A protein surface that mixes greasy side chains, exposed backbone and charged groups poses an awkward chemical problem: a binder must cover the nonpolar parts while compensating every polar group it strips of water. The site considered here, a set of helices and a connecting loop on an HTH cro/C1-type domain-containing protein from Roseobacteraceae, is such a surface. The binder is a nanobody. All structures and binding effects described here come from prediction, and none from measurement.

The target sequence is: MDLLTKEKLARRHDDSVEACAIRLRAARLMTGLSQADAAAEAGASNTALNNAERARNYPQTKVMRWLYRAHRVDFNFLLAGEFSQLPADVQSAIFAILSDMNETPATDQKSN

The starting nanobody is: EVQLVESGGGLVQAGGSLRLSCVASGIKISLLNAAWYRQPPGNERDWVATIVRDRIFYADSVKGRFTVSRDNAKNTLYLQMNSLEPEDTATYYCWDYKRRIWGQGTLVTVSS

Modelled complex:
Amino acid sequence: MDLLTKEKLARRHDDSVEACAIRLRAARLMTGLSQADAAAEAGASNTALNNAERARNYPQTKVMRWLYRAHRVDFNFLLAGEFSQLPADVQSAIFAILSDMNETPATDQKSN
Amino acid sequence: EVQLVESGGGLVQAGGSLRLSCVASGIKISLLNAAWYRQPPGNERDWVATIVRDRIFYADSVKGRFTVSRDNAKNTLYLQMNSLEPEDTATYYCWDYKRRIWGQGTLVTVSS
Repeated sequence: MDLLTKEKLARRHDDSVEACAIRLRAARLMTGLSQADAAAEAGASNTALNNAERARNYPQTKVMRWLYRAHRVDFNFLLAGEFSQLPADVQSAIFAILSDMNETPATDQKSN
Repeated sequence: EVQLVESGGGLVQAGGSLRLSCVASGIKISLLNAAWYRQPPGNERDWVATIVRDRIFYADSVKGRFTVSRDNAKNTLYLQMNSLEPEDTATYYCWDYKRRIWGQGTLVTVSS
């Protein structure tokens, strides 16, 4: 995946609540956890996490701290869309998920 | 007491196919949010694919060639690998996101 495509998918330098919601959702999907399970691990309410993923507010610091400590997704990615500092495996997984979210095909989840 | 055991690795010619298995014990595979990772010899661990409920995500390097599936009756997660390339040579691991447990790994060697 080329750099320009990564910048667009991550919405690099966009610190709006909408851009943060997209990056937060991709980071959570990378963990394999539901909103309920992720909220429980972060010590946040399911409602708070859902609101942040819906762009109703920025993510709580406890959610961001959990993603950093447990899943190596740092604050600069979540809040500003910077990605070159992410570990290579995290970066690869996040950009695959961001690309899939942009297409949203439900039928490709099975053996195809 | 949750354990993950990978198997199905071996030596295969370029263009060939293999199916890896990850057998779970102590949890039902239908409840497992999981990933396949691989570690090439002498290199860092790379993400391959993630399965969360009905959604499956693939790394760009394997998309269209690799397929993840579950067999609930056998309590097993599969990685079907087609059109194998020498760059796919690695030890393959399954990963439990919730419990942060790796399997022991299974070696895949792709010869030209």

Residues are numbered sequentially along each chain, not by an antibody scheme. Mutations are always in the binder, and each variant is built on and compared with the template, the best design so far. At the outset, binder CDR1 and CDR3 meet the target around its G32 loop, CDR2 lies against target I97 and D100, and framework residues Y37 and W47 rest on target D89, S92 and A96.

Variant 1 changes N to W at position 33, in CDR1, and Y to Q at position 97, in CDR3. Binder N33 hydrogen-bonds to the backbone of target G32, and binder Y97 lies against target M30 and T31. The predicted effect is unfavorable for binding. No reliable pose emerges, so new contacts cannot be read, but trading a small polar group for a bulky ring while removing another ring plausibly disturbs the fit to the loop.

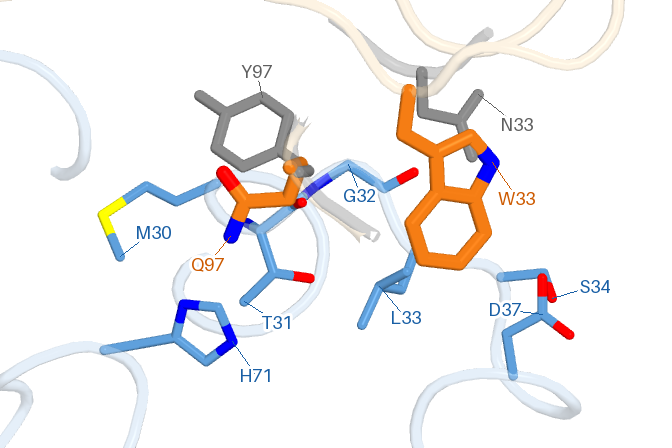
N to W at 33 and Y to Q at 97, laid onto the template's pose near target M30, T31 and G32, with old side chains gray, new ones orange and target residues blue. Each close-up shows one of several predicted models, with close polar atoms joined by dashes; the text follows the consensus of the predictions, so the two can differ.

Variant 2 changes R to N at position 55, in CDR2, and Y to E at position 97. Binder R55 forms a salt bridge with target D100, while Y97 covers target M30 and T31. The modelled interaction with the target suffers, and the binder's placement is uncertain. Asparagine cannot supply the positive charge, and glutamate is costly to bury, so either could be responsible.

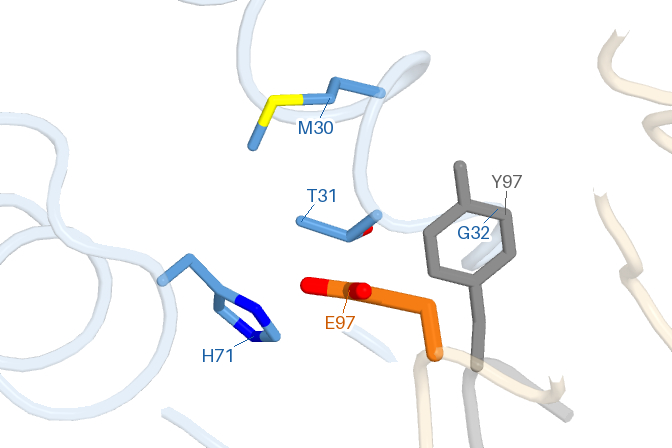
Y to E at 97, with target M30, T31, G32 and H71.

Variant 3 pairs N to D at position 33 with F to I at position 57, in CDR2. Binder N33 bonds to the target's G32 backbone, and F57 rests on target I97 and D100. The computed consequence is that binding worsens, with no trustworthy pose. Aspartate lacks asparagine's hydrogen-bond donor, and isoleucine lacks the ring's broad face; both losses may matter.

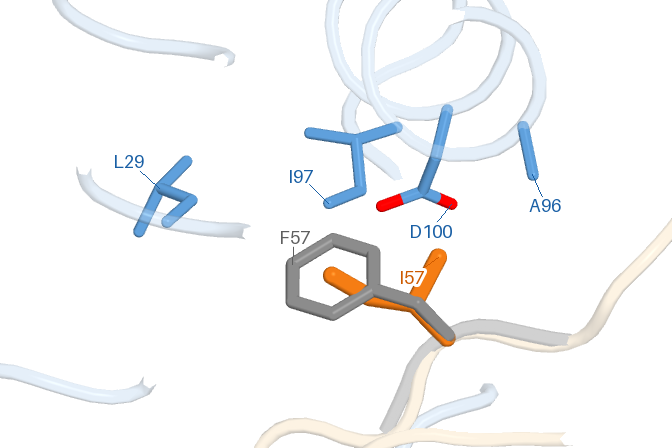
F to I at 57, laid onto the template's pose beside target L29, A96, I97 and D100.

Variant 4 changes N to Y at position 33 and V to A at position 52, in CDR2. Binder N33 sits against target G32, and V52 grazes target L29. If the binder takes on this pair, its engagement with the target will likely be severely impaired. The complex is too uncertain to inspect, though tyrosine may crowd the loop while alanine withdraws from the leucine.

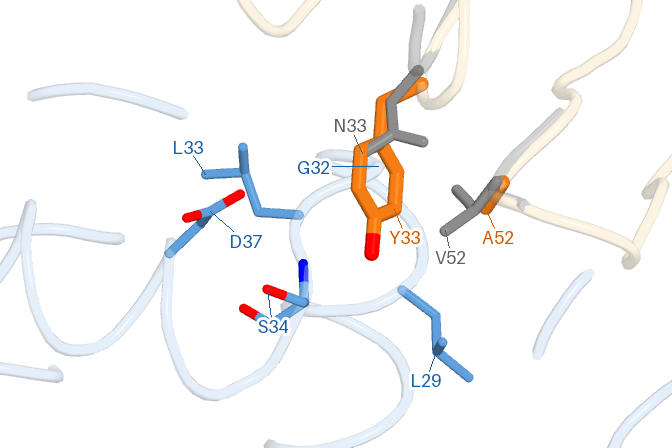
N to Y at 33 and V to A at 52, laid onto the template's pose near target L29, G32 and L33.

Variant 5 changes R to H at position 53, in CDR2, and Y to D at position 97. Binder R53 has no consistent partner, whereas Y97 touches target M30 and T31. The short version is likely worse binding. Without a dependable pose, one can only suspect that a short, charged side chain substitutes poorly for the ring.

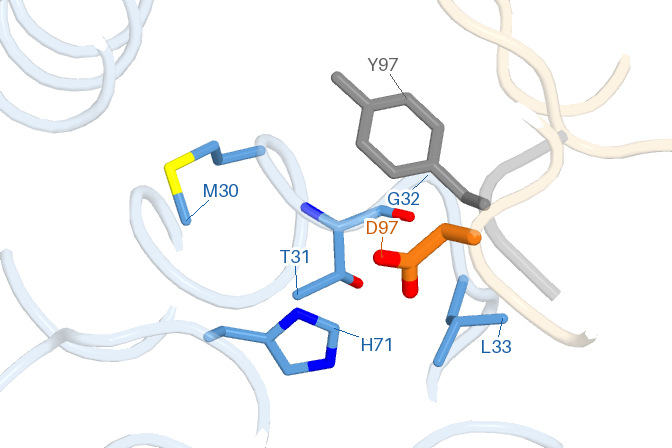
Y to D at 97, with target M30, T31, G32 and L33.

Variant 6 modifies the binder through N to V at position 33 and Y to F at position 97, the residues facing target G32 and target M30 and T31, respectively. Predicted affinity falls, and the pose is unresolved. Phenylalanine keeps the ring, but both mutations remove hydrogen-bonding groups, which may suit a stretch of exposed backbone poorly.

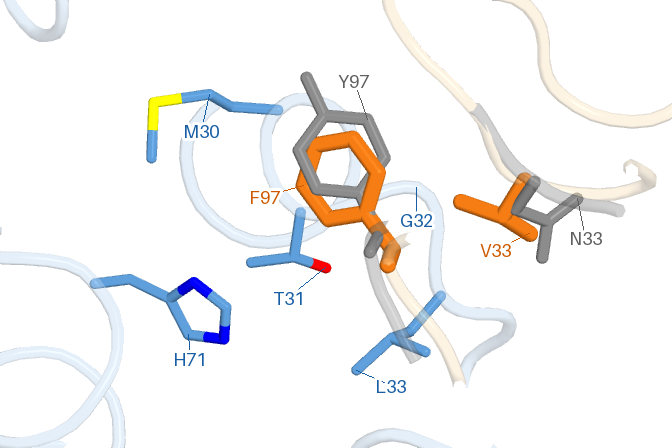
N to V at 33 and Y to F at 97, laid onto the template's pose near target M30, T31 and G32.

Variant 7 changes D to S at position 54, in CDR2, and Y to L at position 97. Binder D54 makes no lasting contact, while Y97 leans on target M30 and T31. The effect is computed to be unfavorable. No clear pose results, but nonpolar bulk at 97 appears insufficient to preserve the fit, at least alongside this serine.

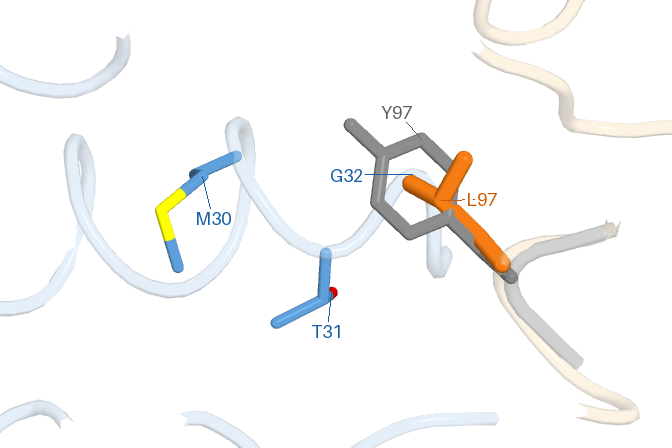
Y to L at 97, laid onto the template's pose beside target M30, T31 and G32.

Variant 8 changes D to G at position 54 and Y to N at position 97, again replacing a residue without a partner and the ring against target M30 and T31. The predicted interaction suffers, and the binder finds no convincing placement. In this template, a small amide may not repay the surface that tyrosine covers.

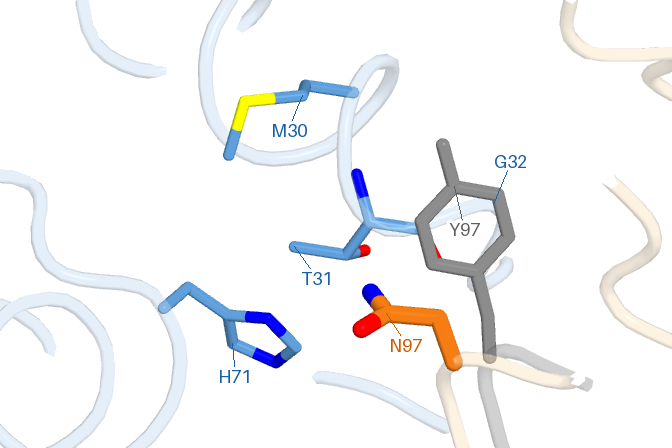
Y to N at 97, laid onto the template's pose near target M30, T31 and G32.

Variant 9 combines T to H at position 50, in CDR2, with Y to E at position 97. Binder T50 has no regular contact, and Y97 meets target M30 and T31. Binding is predicted to worsen, again without a usable pose. Glutamate at 97 has now fared poorly with two different companions, which casts suspicion on it without isolating it.

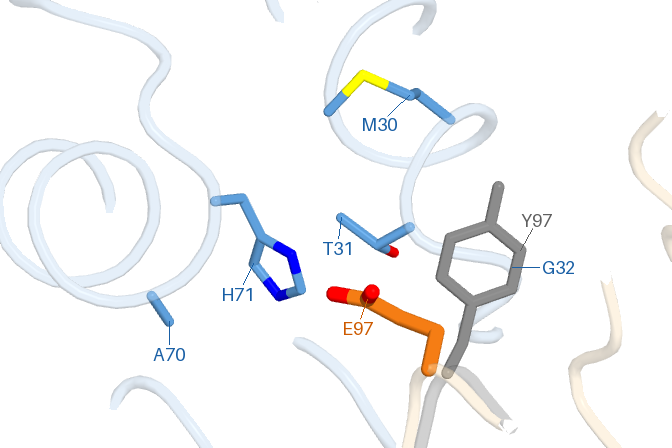
Y to E at 97, laid onto the template's pose near target M30, T31, G32 and A70.

Variant 10 changes V to A at position 52 and R to K at position 55. Binder V52 brushes target L29, and R55 pairs with target D100. With these mutations, engagement will likely be impaired. The pose is doubtful, but lysine keeps the charge, so arginine's reach and shape, or valine's bulk, may be what is missed.

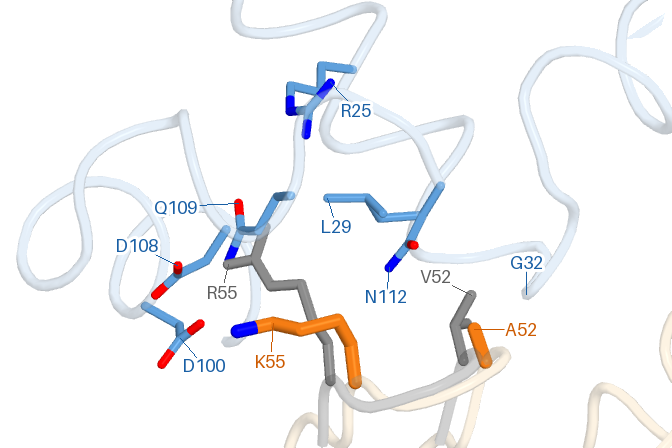
V to A at 52 and R to K at 55, with target L29, G32 and D100.

Variant 11 changes R to D at position 53 and F to Y at position 57. Binder R53 has no stable partner, and F57 lies on target I97 and D100. In short, binding is likely much better, and this becomes the template. Binder D53 forms a salt bridge with target R28, while Y57 keeps the ring's contacts. The pose shifts: binder K98 leaves target L33 for a salt bridge with target D37, binder R55 bonds to the backbone of target T104, and binder Y37 and W47 lose target D89 and S92. Replacing a positive charge with a negative one near an arginine is an attractive explanation, although the added hydroxyl may contribute too.

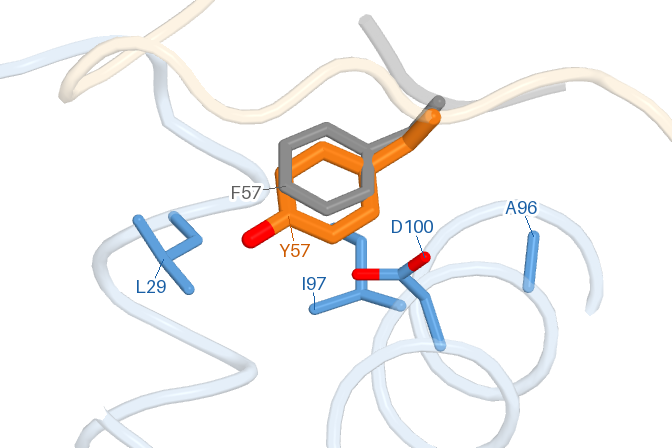
F to Y at 57, with target L29, A96, I97 and D100.

Variant 12 repeats D to G at position 54 and Y to N at position 97. Binder D54 still lacks a partner, and Y97 now lies against target T31 and G32. Predicted affinity rises, and both mutations are carried forward. Binder N97 hydrogen-bonds to the backbone of target G32 as binder N33 loses that bond, and binder R55 moves its backbone bond from target T104 to D100. G54 makes no contact but may ease the CDR2 turn. The same pair lost ground in variant 8, so its value seems to depend on the shifted pose, which may bring the amide within reach of the backbone.

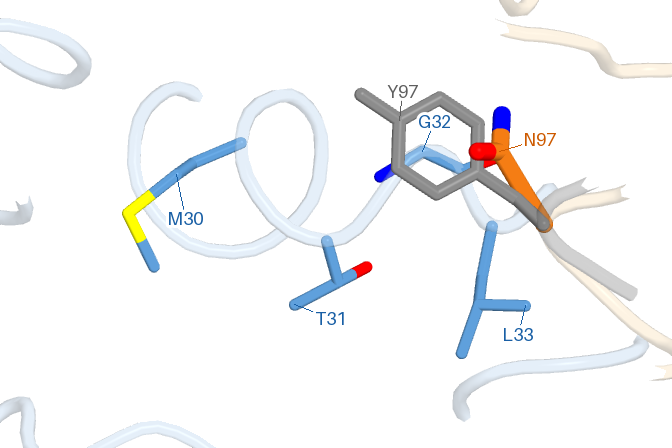
Y to N at 97, with target M30, T31, G32 and L33.

Variant 13 changes R to W at position 55 and N to S at position 97. Binder R55 holds target D100 by a salt bridge and a backbone hydrogen bond, and N97 bonds to target G32. The predicted effect is unfavorable. W55 only skims target Q109, and S97 touches G32 without the hydrogen bond. New contacts, from binder D53 to target S34, I56 to target S111 and K63 to the backbone of target A96, apparently fail to compensate for these losses.

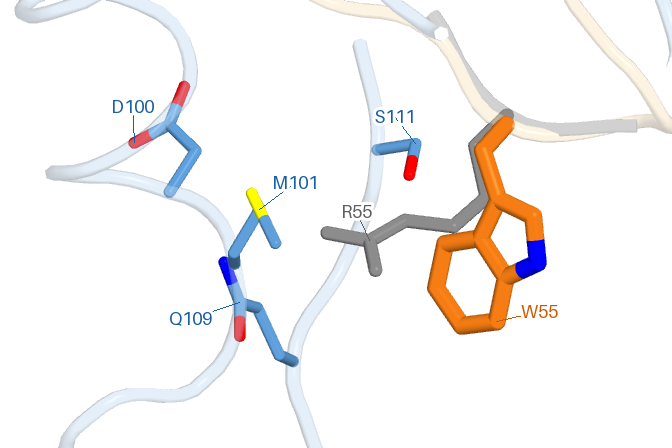
R to W at 55, with target D100, M101, Q109 and S111.

Variant 14 changes N to Y at position 33 and T to S at position 50. Binder N33 now only brushes target G32, L33 and S34, and T50 lightly touches target L29 and G32. The modelled interaction suffers badly, and no credible pose remains. Both variants with tyrosine at 33 show a large decline, suggesting that a rigid ring fits poorly here.

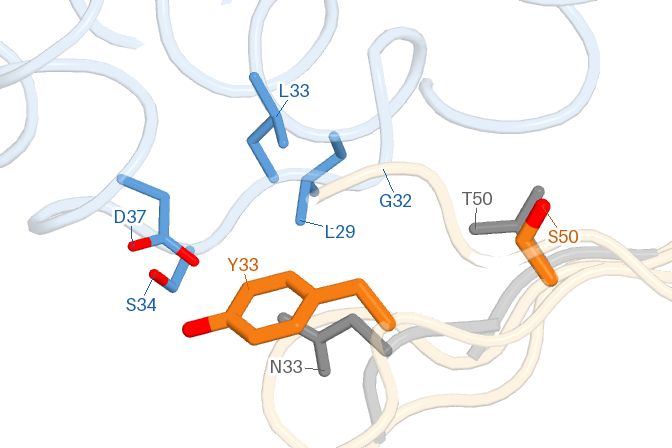
N to Y at 33 and T to S at 50, laid onto the template's pose near target L29, G32, L33 and S34.

Variant 15 changes R to Q at position 55 and Y to W at position 57. Binder R55 pairs with target D100, and Y57 covers target L29, I97 and D100. Binding is computed to worsen sharply. Q55 merely grazes target P105 and T107, while W57 extends the ring's contacts to target M101 and P105. The pose shifts, binder K63 takes up a salt bridge with target D100, and binder V52 loses target L29. The larger ring may push CDR2 out of position, or the lost arginine may release it; touching more of the target does not ensure a better fit.

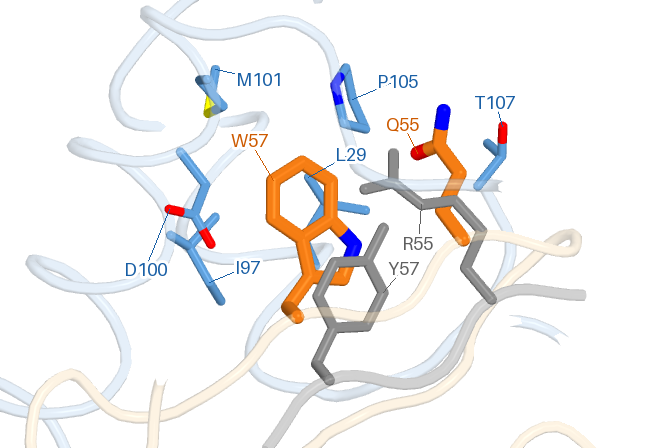
R to Q at 55 and Y to W at 57, with target L29, I97, D100, M101 and P105.

Variant 16 changes I to V at position 29 and N to R at position 33, both in CDR1. Binder I29 makes no persistent contact, and N33 skims target G32, L33 and S34. If the binder takes on this pair, its engagement will likely be enhanced, so it becomes the template. Binder R33 forms a salt bridge with target D37, V29 stays out of contact, and binder N97 gains target T31 while losing its hydrogen bond to G32. Arginine is the likelier contributor, though it is not tested alone: it offers flexible reach and a positive charge, a combination that W, D, Y and V all lack.

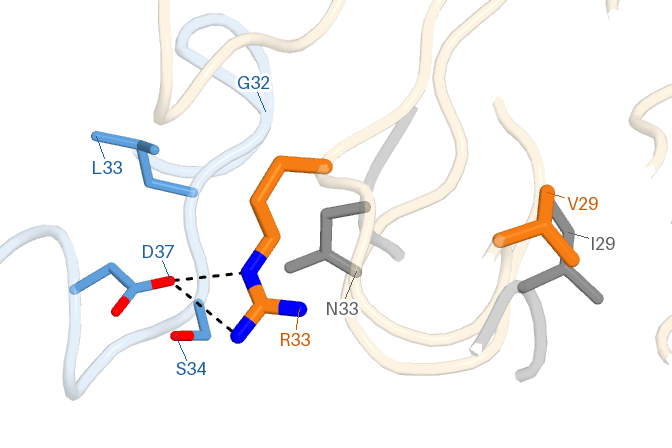
I to V at 29 and N to R at 33, with target G32, L33, S34 and D37.

Variant 17 changes K to A at position 28 and A to P at position 34, two CDR1 residues with no regular target contact. The short version is likely little or no change, and the template stays. Neither new residue engages the target, which fits the neutral result, and binder N97 loses its contact with target T31 at no evident cost.

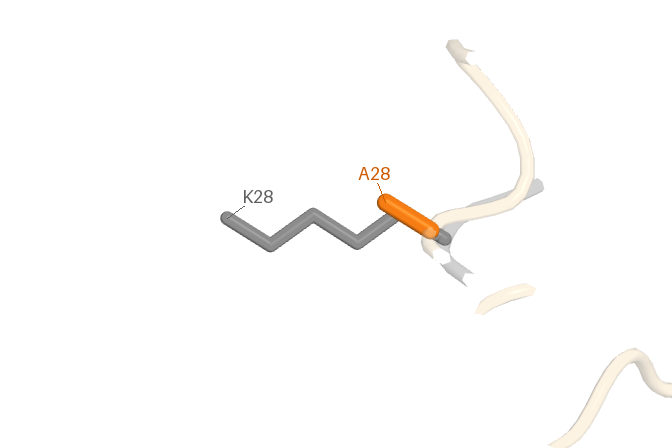
K to A at 28, with no target residue near enough to be drawn.

Variant 18 modifies CDR2 through I to F at position 56 and Y to E at position 58. Binder I56 just reaches target D100, and Y58 just reaches target A96. Predicted affinity falls steeply, and the pose becomes unreliable. Such light contacts do not explain so large a loss; these residues may instead support the strand that presents binder Y57.

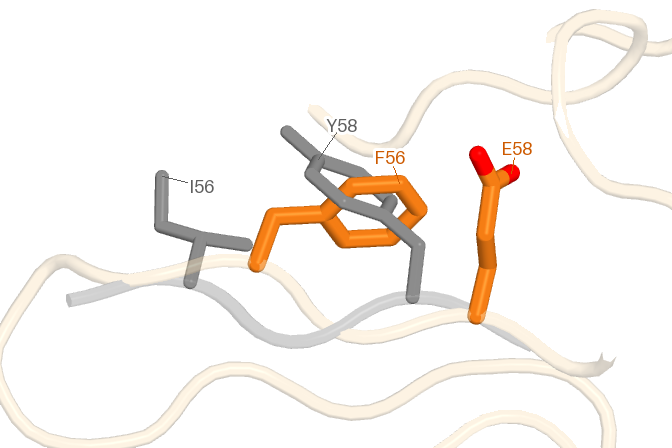
I to F at 56 and Y to E at 58, with no target residue near enough to be drawn.

Variant 19 changes R to K at position 55 and K to A at position 98, in CDR3. In this template binder R55 no longer holds a consistent contact, while K98 lies against target D37 and forms a salt bridge with it. The predicted effect is strongly unfavorable, with no dependable pose. Losing the charge at 98 is the more direct explanation, although lysine at 55 also appears in the weaker variant 10.

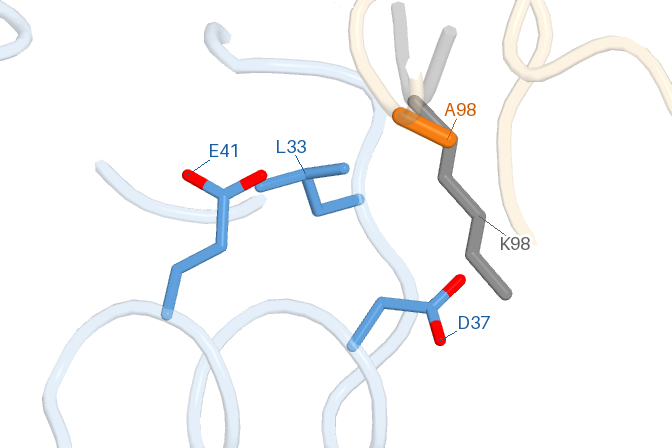
K to A at 98, with target L33, D37 and E41.

The best design overall is variant 16, which is predicted to bind far better than the start and has a confidently modelled interface. It carries V29, R33, D53, G54, Y57 and N97.

Its sequence is: EVQLVESGGGLVQAGGSLRLSCVASGIKVSLLRAAWYRQPPGNERDWVATIVDGRIYYADSVKGRFTVSRDNAKNTLYLQMNSLEPEDTATYYCWDNKRRIWGQGTLVTVSS

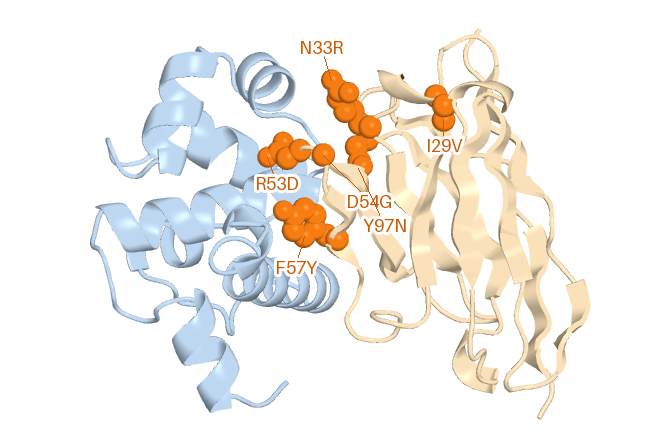
The whole final complex, with the target pale blue, the binder pale orange and the side chains that differ from the start as orange spheres.

The predictions favor a binder that covers the target's nonpolar patch and matches the charges around it. Target D37 calls for long, positive side chains at binder positions 33 and 98, target E41 pairs with binder R100, and target R28 is met by an aspartate at binder position 53. For the patch, they favor tyrosine at 57 against target L29, I97 and D100, valine at 52 against target L29 and G32, and framework W47 against target A93, A96 and I97, with binder D60 also touching A96. Once this pose is established, a small amide at 97, together with glycine at 54, suits the target's T31 and G32.

The predictions argue against rings at 33, acids at 97, shrinking V52, swapping the ring at 57 for isoleucine or tryptophan, removing the charge at 98, and disturbing I56 and Y58. They also favor keeping R55, since every variant replacing it fares worse, even though it has no consistent contact in the final model. All mutations come in pairs, so each of these single-position preferences is an inference, and one that may change when the pose does.